The surface that the binder covers on its target, a MaoC-like domain-containing protein from Pseudomonadota, is largely helical and rich in nonpolar side chains. A loop borders it on one side and a strand on another. The binder is a nanobody of 118 residues, and both chains are numbered sequentially, without an antibody numbering scheme.

Target sequence: MSYAAGEALPPFVIESVSPDAMKQWAVFLADPNPIHLNVEVVKAKGLGDRVINQGPINVAYMMNMLMAAFPDGRIERMESRFLDNVYGGEKAVVSGTVTAVDGDRIDCAVQLDVDGRGTVNSATATIELTR

Starting binder sequence: EVQLQESGGGLVQAGGSLRLSCAASGSISNAVLLGWYRQAPGKQREVVAVILLLSGINYVDSVKGRFTISRDNAKNTVYLQMNSLKPEDTAVYYCNVVRFGTSFESEWGKGTLVTVSS

Here is the predicted structure of the unmutated complex.
């Protein structure tokens, strides 16, 4: 753990967003919305022809990047904005920077980008180091 | 791998209260999801209450206003306060702590039985 303010964090890559994982997550997330599970519902709602990833899973991707960068850290706060959908089969990349360092407290800006479509999710987070 | 131990179940009269505890073997502060689930005899396991990372808390409609999920990160423990219990709440209750890494990091424990008599 050695990042300074302004420094980029190592990215986290999702090579292909998994529709099969969405089925598993639906049980854990208590999310009955069929746009995550049923392509015909997505089409009927005019949202495209692929299932849509659950919002909390997009957050989990960003959390994974933060935990890889700060393995001894604890996420104290995280605020996220959902800007666009993430579809099954897409490649996505989480990137971020350290925005402030105050002792054991690290502030970060994070974004989830989809290849060919730009930023679909952004967040701010505070990490508390647990020395 | 996170190991979970549920406790606090028992026999209670309708209208009564119980508090369930779920002790986790690892940190829950970075969990994507903390949840309580239940399985009545002959039924599939169903969600009862979940805490999502960004302070999202969801309850199944049948327990809203009666049950409260909470967490104590220092003790790596998830709680379910169950008030105004009804016979239809009778089930084995399971907790789950989902941490995202290379794969899902959770297992179902043996659960804790809650029996609500009329």
């Amino acid at each position: 753990m050695s990042y300074a303010a302004g420094e980029a964090l190592p990215p986290f890559v999702i090579e292909s967003v998994s529709p099969d994982a969405m089925k598993q997550w639906a049980v854990f997330l208590a999310d009955p919305n069929p746009i995550h599970l049923n392509v015909e519902v997505v089409k009927a709602k005019g949202l495209g022809d692929r299932v849509i990833n659950q919002g909390p899973i997009n957050v989990a991707y960003m959390m994974n990047m933060l935990m890889a960068a700060f393995p001894d850290g604890r996420i104290e706060r995280m605020e996220s904005r959902f800007l666009d959908n993430v579809y099954g089969g897409e490649k996505a990349v989480v990137s971020g920077t350290v925005t402030a360092v105050d002792g054991d407290r690290i502030d970060c800006a994070v974004q989830l980008d989809v290849d060919g479509r730009g930023t679909v999710n952004s967040a701010t987070a505070t990490i508390e180091l647990t020395r | 791998e996170v190991q979970l131990q549920e406790s606090g179940g028992g026999l209670v009269q309708a209208g009564g209260s119980l508090r369930l505890s779920c002790a986790a073997s690892g940190s829950i502060s970075n969990a994507v999801l903390l949840g309580w689930y239940r399985q009545a005899p002959g039924k599939q396991r169903e969600v009862v209450a979940v805490i999502l990372l960004l302070s999202g808390i969801n309850y199944v409609d049948s327990v809203k206003g009666r049950f409260t999920i909470s967490r104590d990160n220092a003790k790596n423990t998830v709680y379910l306060q169950m008030n105004s219990l009804k016979p239809e709440d009778t089930a084995v209750y399971y907790c789950n702590v989902v941490r995202f890494g290379t794969s899902f990091e959770s297992e179902w424990g043996k659960g804790t039985l809650v029996t609500v008599s009329s």

One helical stretch of the target presents W25, F28 and L29 and leads into the loop at A30 and D31. A second runs from P56 to M67, and the strand contributes G73, R74, I75 and M78. Each variant is compared with the reference, which is the best design so far and initially the starting sequence. All structures described here, and all gains, losses and neutral effects, are computed estimates rather than measurements.

## F100Y

F100Y adds a hydroxyl to a CDR3 ring that rests against target A60, Y61 and N64. The complex formed by this variant is predicted to be looser than that of the reference. No reliable binding geometry emerges, so the cause is uncertain, but the site may have little tolerance for a polar group at the tip of the ring.

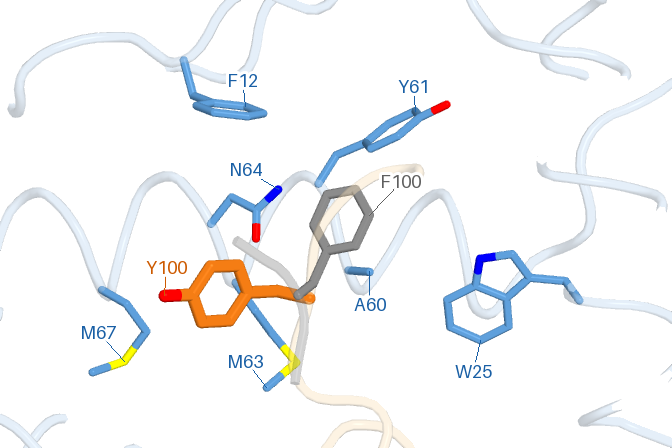
F100Y beside target A60, Y61 and N64, with the old side chain in gray, the new one in orange and target residues in blue. Only one of the repeated predictions is pictured each time, with dashes for its possible hydrogen bonds; the discussion ignores those that don't recur across predictions.

## L33I

In CDR1, L33 lies against target F28 and L29. Introduced into the reference, L33I produces a predicted loss in binding. The variant cannot be placed with confidence. Isoleucine is similarly hydrophobic but branches closer to the backbone, which suggests that shape matters at this position.

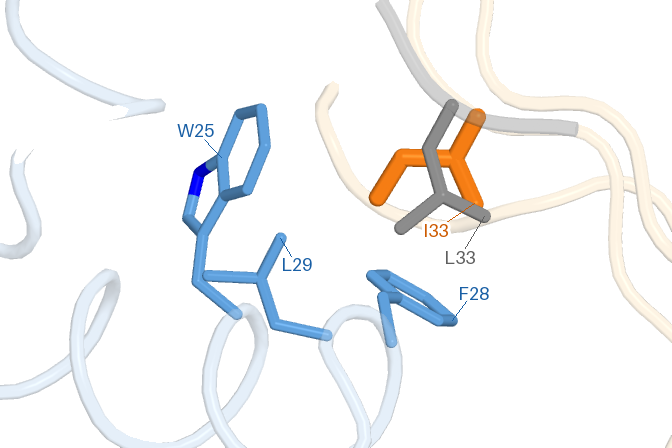
L33I with target W25, F28 and L29.

## S106N

S106N enlarges a CDR3 serine that only grazes target F28. Given this mutation, the model expects diminished binding. The asparagine's contacts are unresolved, although a larger polar group may be hard to accommodate beside the aromatic ring.

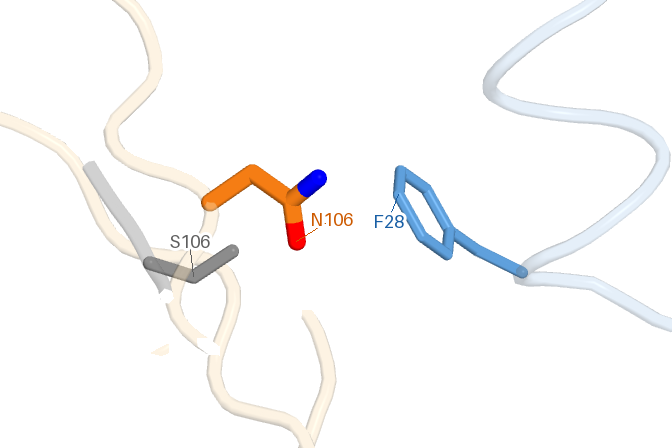
S106N near target F28.

## S29D

S29D places a negative charge in CDR1, where the serine meets target R74. The resulting complex is modelled as looser than that of the reference. A salt bridge to the arginine would seem plausible, but there is no dependable structure to support one, and the contacts leave the loss unexplained.

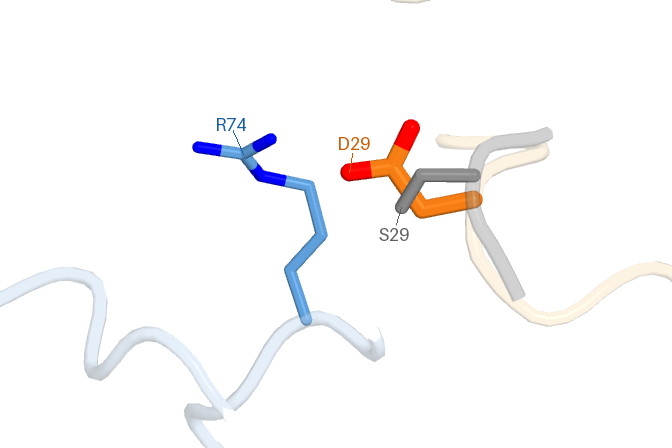
S29D near target R74, with the variant superimposed on the reference pose.

## F100Q

F100Q replaces the CDR3 ring that contacts target A60, Y61 and N64 with a flexible amide. The mutation produces a computed loss in binding, and the variant's orientation is uncertain. Taken with the tyrosine result, this suggests that the site prefers a wholly nonpolar side chain.

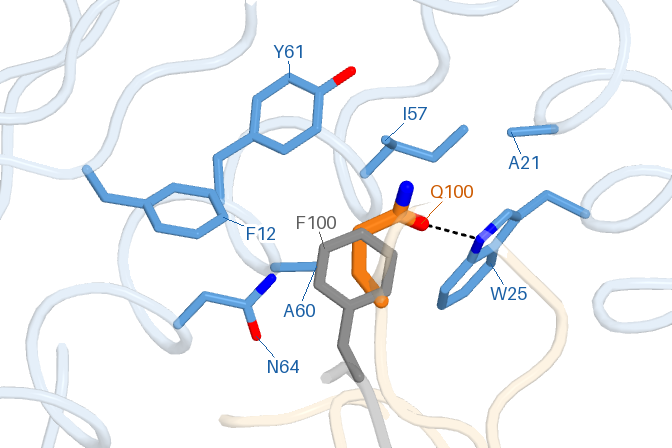
F100Q among target residues including I57, A60, Y61 and N64.

## S29Q

S29Q lengthens the CDR1 residue beside target R74 without adding charge. Binding is expected to be essentially unaltered, and the reference is retained. Glutamine lies against R74 as serine does. The position apparently has room for a larger residue, so the difficulty with aspartate may lie in its charge or local geometry.

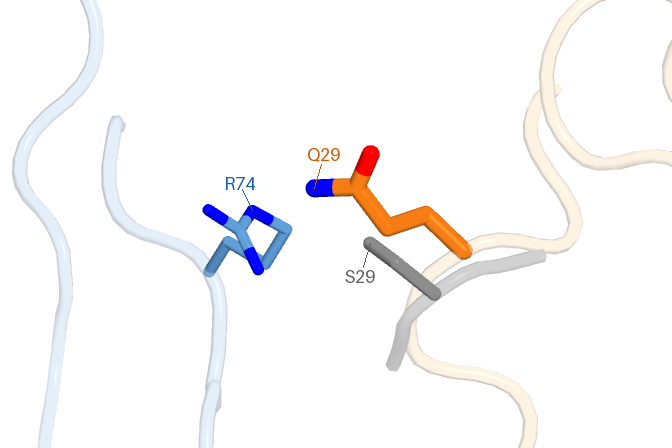
S29Q beside target R74.

## L53G

L53G removes a CDR2 side chain that touches target M63. The predicted complex is about as tight as that of the reference, and the mutation is not kept. Glycine makes only marginal contact with M63, and binder F100 loses its contact with target A60. Leucine may therefore contribute little at this position in the starting design.

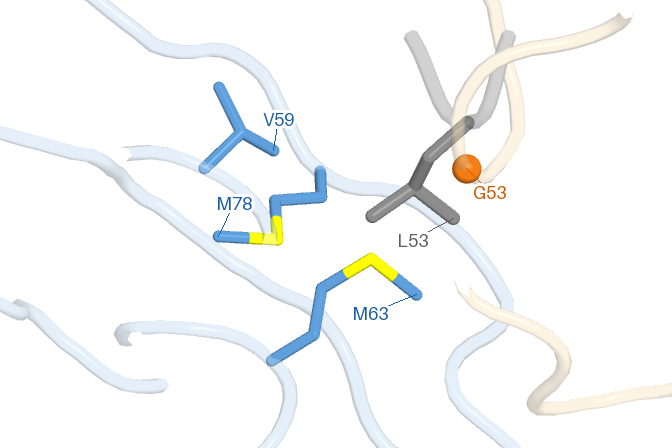
L53G with target V59, M63 and M78.

## L52F

In CDR2, L52 scarcely reaches target L29. Introduced into the reference, L52F produces a predicted gain in binding and is carried forward.

The phenylalanine lies against both L29 and P56, bridging the target's two helical stretches. Binder L53 also gains contact with P56, and binder N58 forms a hydrogen bond to the L29 backbone, although binder F100 no longer meets target A60. The larger ring probably fills nonpolar space that leucine leaves open and helps to seat the rest of CDR2.

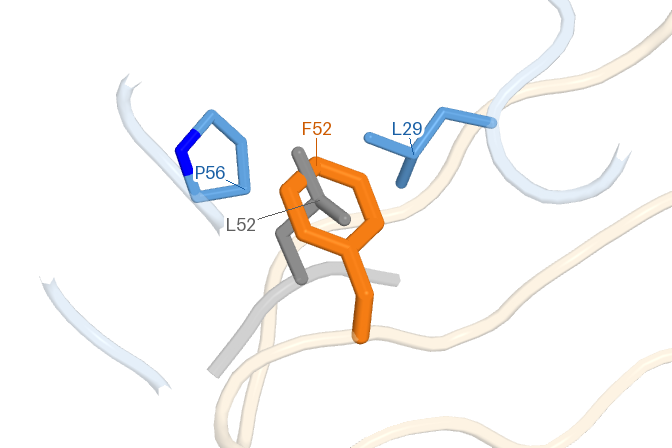
L52F with target L29 and P56.

## L54G

L54G removes the CDR2 side chain that, in the new reference, rests on target I75 and M78. Given this mutation, the model expects greatly diminished binding. No trustworthy pose is found. Loss of hydrophobic contact with the strand is a likely cause, perhaps compounded by the flexibility of glycine.

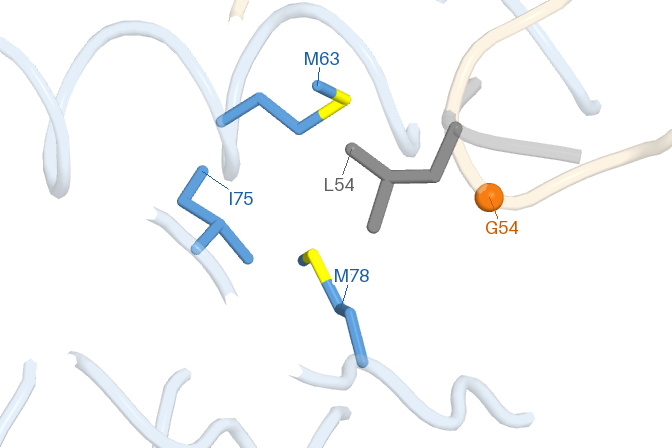
L54G overlaid on the reference pose, with target M63, I75 and M78.

## L53I

L53I moves the branch point of a CDR2 side chain that now contacts target P56, V59, A60 and M63. The complex is predicted to be tighter, and L52F/L53I becomes the reference.

Isoleucine touches the same residues. Elsewhere, binder V32 gains contact with M63, while binder N58 loses its hydrogen bond to target L29. These changes do not clearly explain the gain. Since glycine can replace leucine in the starting design, one reading is that leucine fits this helix imperfectly and isoleucine fits it better.

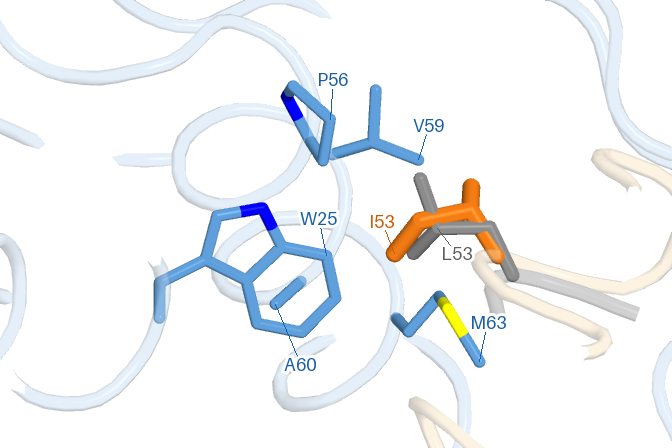
L53I with target W25, P56, V59, A60 and M63.

## F104P

In CDR3, F104 contacts target A21, Q24, W25, F28 and I57. Introducing F104P produces a large computed loss in binding. The variant has no well-defined pose. Proline probably cannot cover the surface that the aromatic ring spans, and its constrained backbone may also distort the loop.

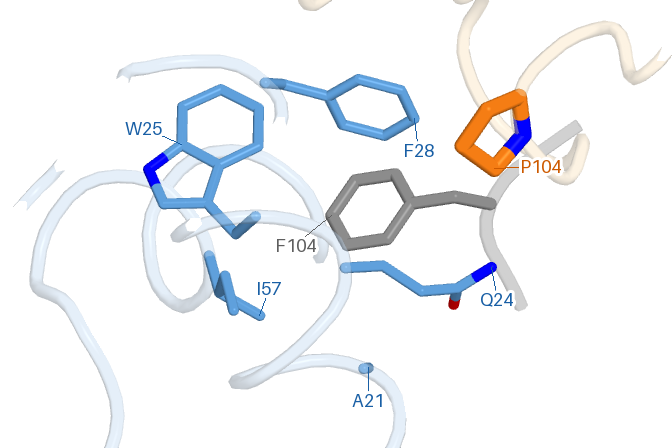
F104P superimposed on the reference pose, with target A21, Q24, W25, F28 and I57.

## V50W

V50W puts a bulky indole in place of a CDR2 valine that lies against target L29. Binding is expected to be sharply diminished. The binder shifts on the target, and the tryptophan only brushes L29. Binder F52 loses target W25 and L29, and binder I53 loses target P56, although binder V98 gains W25. The indole seems too large to fit without displacing its neighbours.

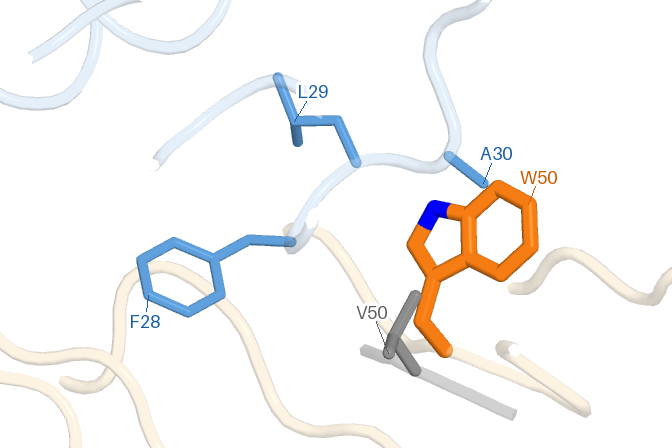
V50W with target F28, L29 and A30.

## F100Y in the L52F/L53I background

Here F100Y alters a CDR3 residue that rests on target A60 and Y61 and hydrogen-bonds through its backbone to N64. The modelled complex is far looser than that of the reference. Tyrosine only skims target N64 and M67, while binder V50, I53 and F104 lose contact with target L29, A60 and A21, respectively. The hydroxyl plausibly keeps the ring out of its seat, in keeping with both earlier mutations at this position.

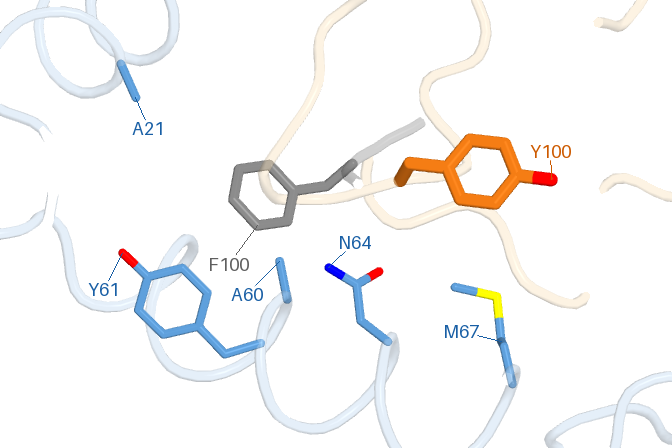
F100Y with target A21, A60, Y61, N64 and M67.

## N30G

In CDR1, N30 lies against target M67. Introduced into the reference, N30G produces a large predicted loss in binding. Glycine makes only glancing contact with target M63 and M67, and binder V50 loses its packing against target L29. The asparagine may both secure this edge of the interface and restrain the shape of CDR1.

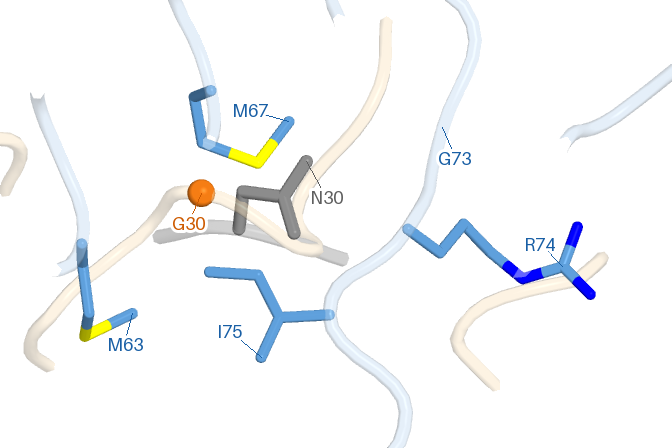
N30G with target M63, M67, G73, R74 and I75.

## N58R

N58R lengthens and charges a CDR2 residue that has only slight contact with target L29. Given this mutation, the model expects improved binding, and L52F/L53I/N58R becomes the reference.

The arginine hydrogen-bonds to the backbone of target L29 and A30 and lies along L29 and D31, although binder V50 loses close contact with L29. Its reach and its hydrogen-bond donors probably suit the carbonyls where the helix gives way to the loop. The negative charge of D31 may help, but no salt bridge is evident.

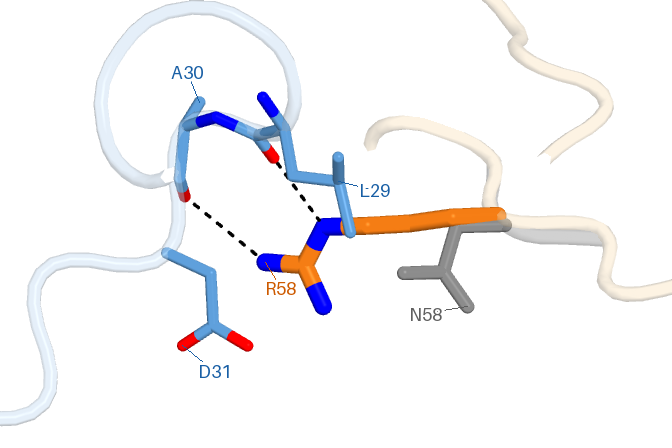
N58R with target L29, A30 and D31.

## V50W in the L52F/L53I/N58R background

V50W now replaces a CDR2 valine that merely grazes target F28 and L29. The complex is predicted to be much looser. Tryptophan itself hardly reaches F28. Binder L33 loses L29, and binder N30 loses its hydrogen bonds to the backbone of target G73 and I75. New contacts from binder V32 to target W25 and binder F100 to target I57 apparently do not compensate. As before, the added bulk seems to disturb the surrounding interface.

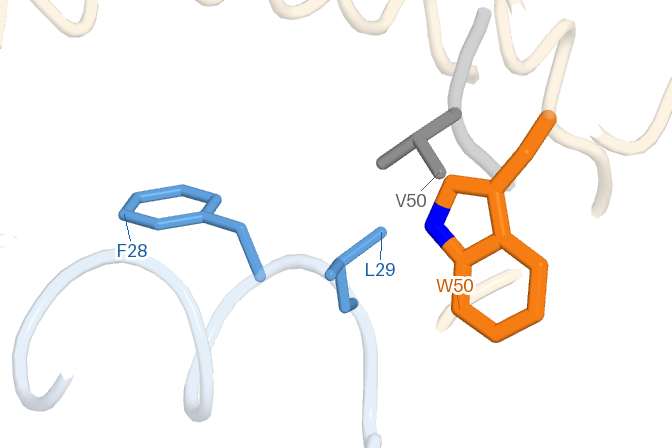
V50W with target F28 and L29.

## F104P in the L52F/L53I/N58R background

The CDR3 ring of F104 still spans target A21, Q24, W25, F28 and I57. In this reference, F104P produces a large loss in computed binding. Proline retains Q24, W25 and F28 but not A21 or I57. Binder L33, F52 and I53 all lose W25, although binder V32, Y37 and L54 gain target W25, F28 and M78, respectively. The phenylalanine thus appears to link the two helical stretches and to support the packing around W25.

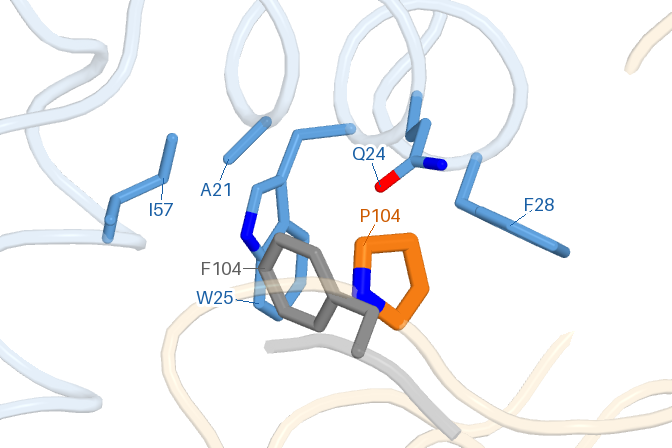
F104P with target A21, Q24, W25, F28 and I57.

## L54K

L54K introduces a positive charge where the CDR2 leucine now meets target M63 and I75. Binding is expected to be greatly diminished, and the variant cannot be positioned reliably. Burying a charge against these residues is probably costly. Together with the glycine result, this points to a need for nonpolar bulk.

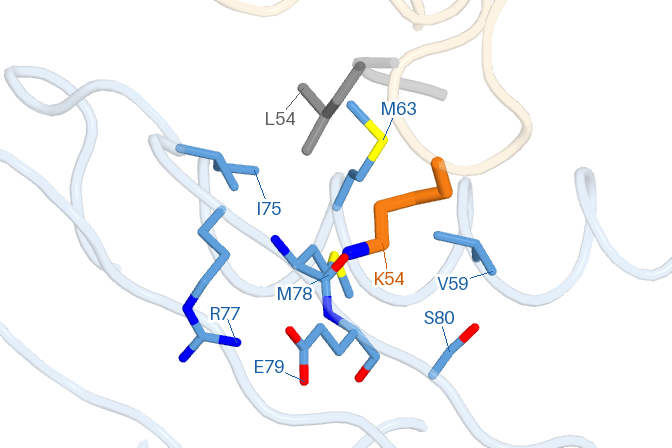
L54K overlaid on the reference pose, with target residues including M63, I75, R77 and M78.

## The resulting design and the preferences of the target

The best design overall carries L52F/L53I/N58R, all in CDR2. It is predicted to bind far better than the starting design, and its interface is modelled with moderate confidence.

Final binder sequence: EVQLQESGGGLVQAGGSLRLSCAASGSISNAVLLGWYRQAPGKQREVVAVIFILSGIRYVDSVKGRFTISRDNAKNTVYLQMNSLKPEDTAVYYCNVVRFGTSFESEWGKGTLVTVSS

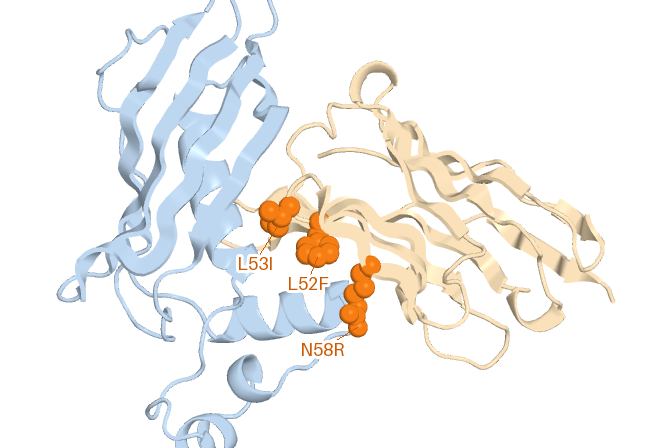
The whole final complex, with the target in pale blue, the binder in pale orange and the side chains changed by L52F/L53I/N58R as orange spheres.

The predictions favor a binder that covers both helical stretches with closely fitted nonpolar side chains. Phenylalanine suits binder position 100, against target A60, Y61 and N64, position 104, against the patch around W25 and F28, and position 52, against W25 and L29. Among the aliphatic positions, shape appears to matter as well as hydrophobicity: leucine is preferred at 33, isoleucine at 53, and leucine at 54, where the binder reaches the target's strand.

At the margins, the predictions favor polar side chains that reach the target's backbone. Binder N30 hydrogen-bonds to target G73 and I75, and binder R58 to target L29 and A30. Binder position 29 accepts either serine or glutamine beside target R74.

The mutations predicted to weaken binding, and so best avoided, include added polarity at binder position 100, proline at 104, glycine at 30 or 54, and lysine at 54. The smaller residues are favored over tryptophan at 50 and asparagine at 106, and aspartate at 29 is disfavored despite the neighbouring arginine on the target.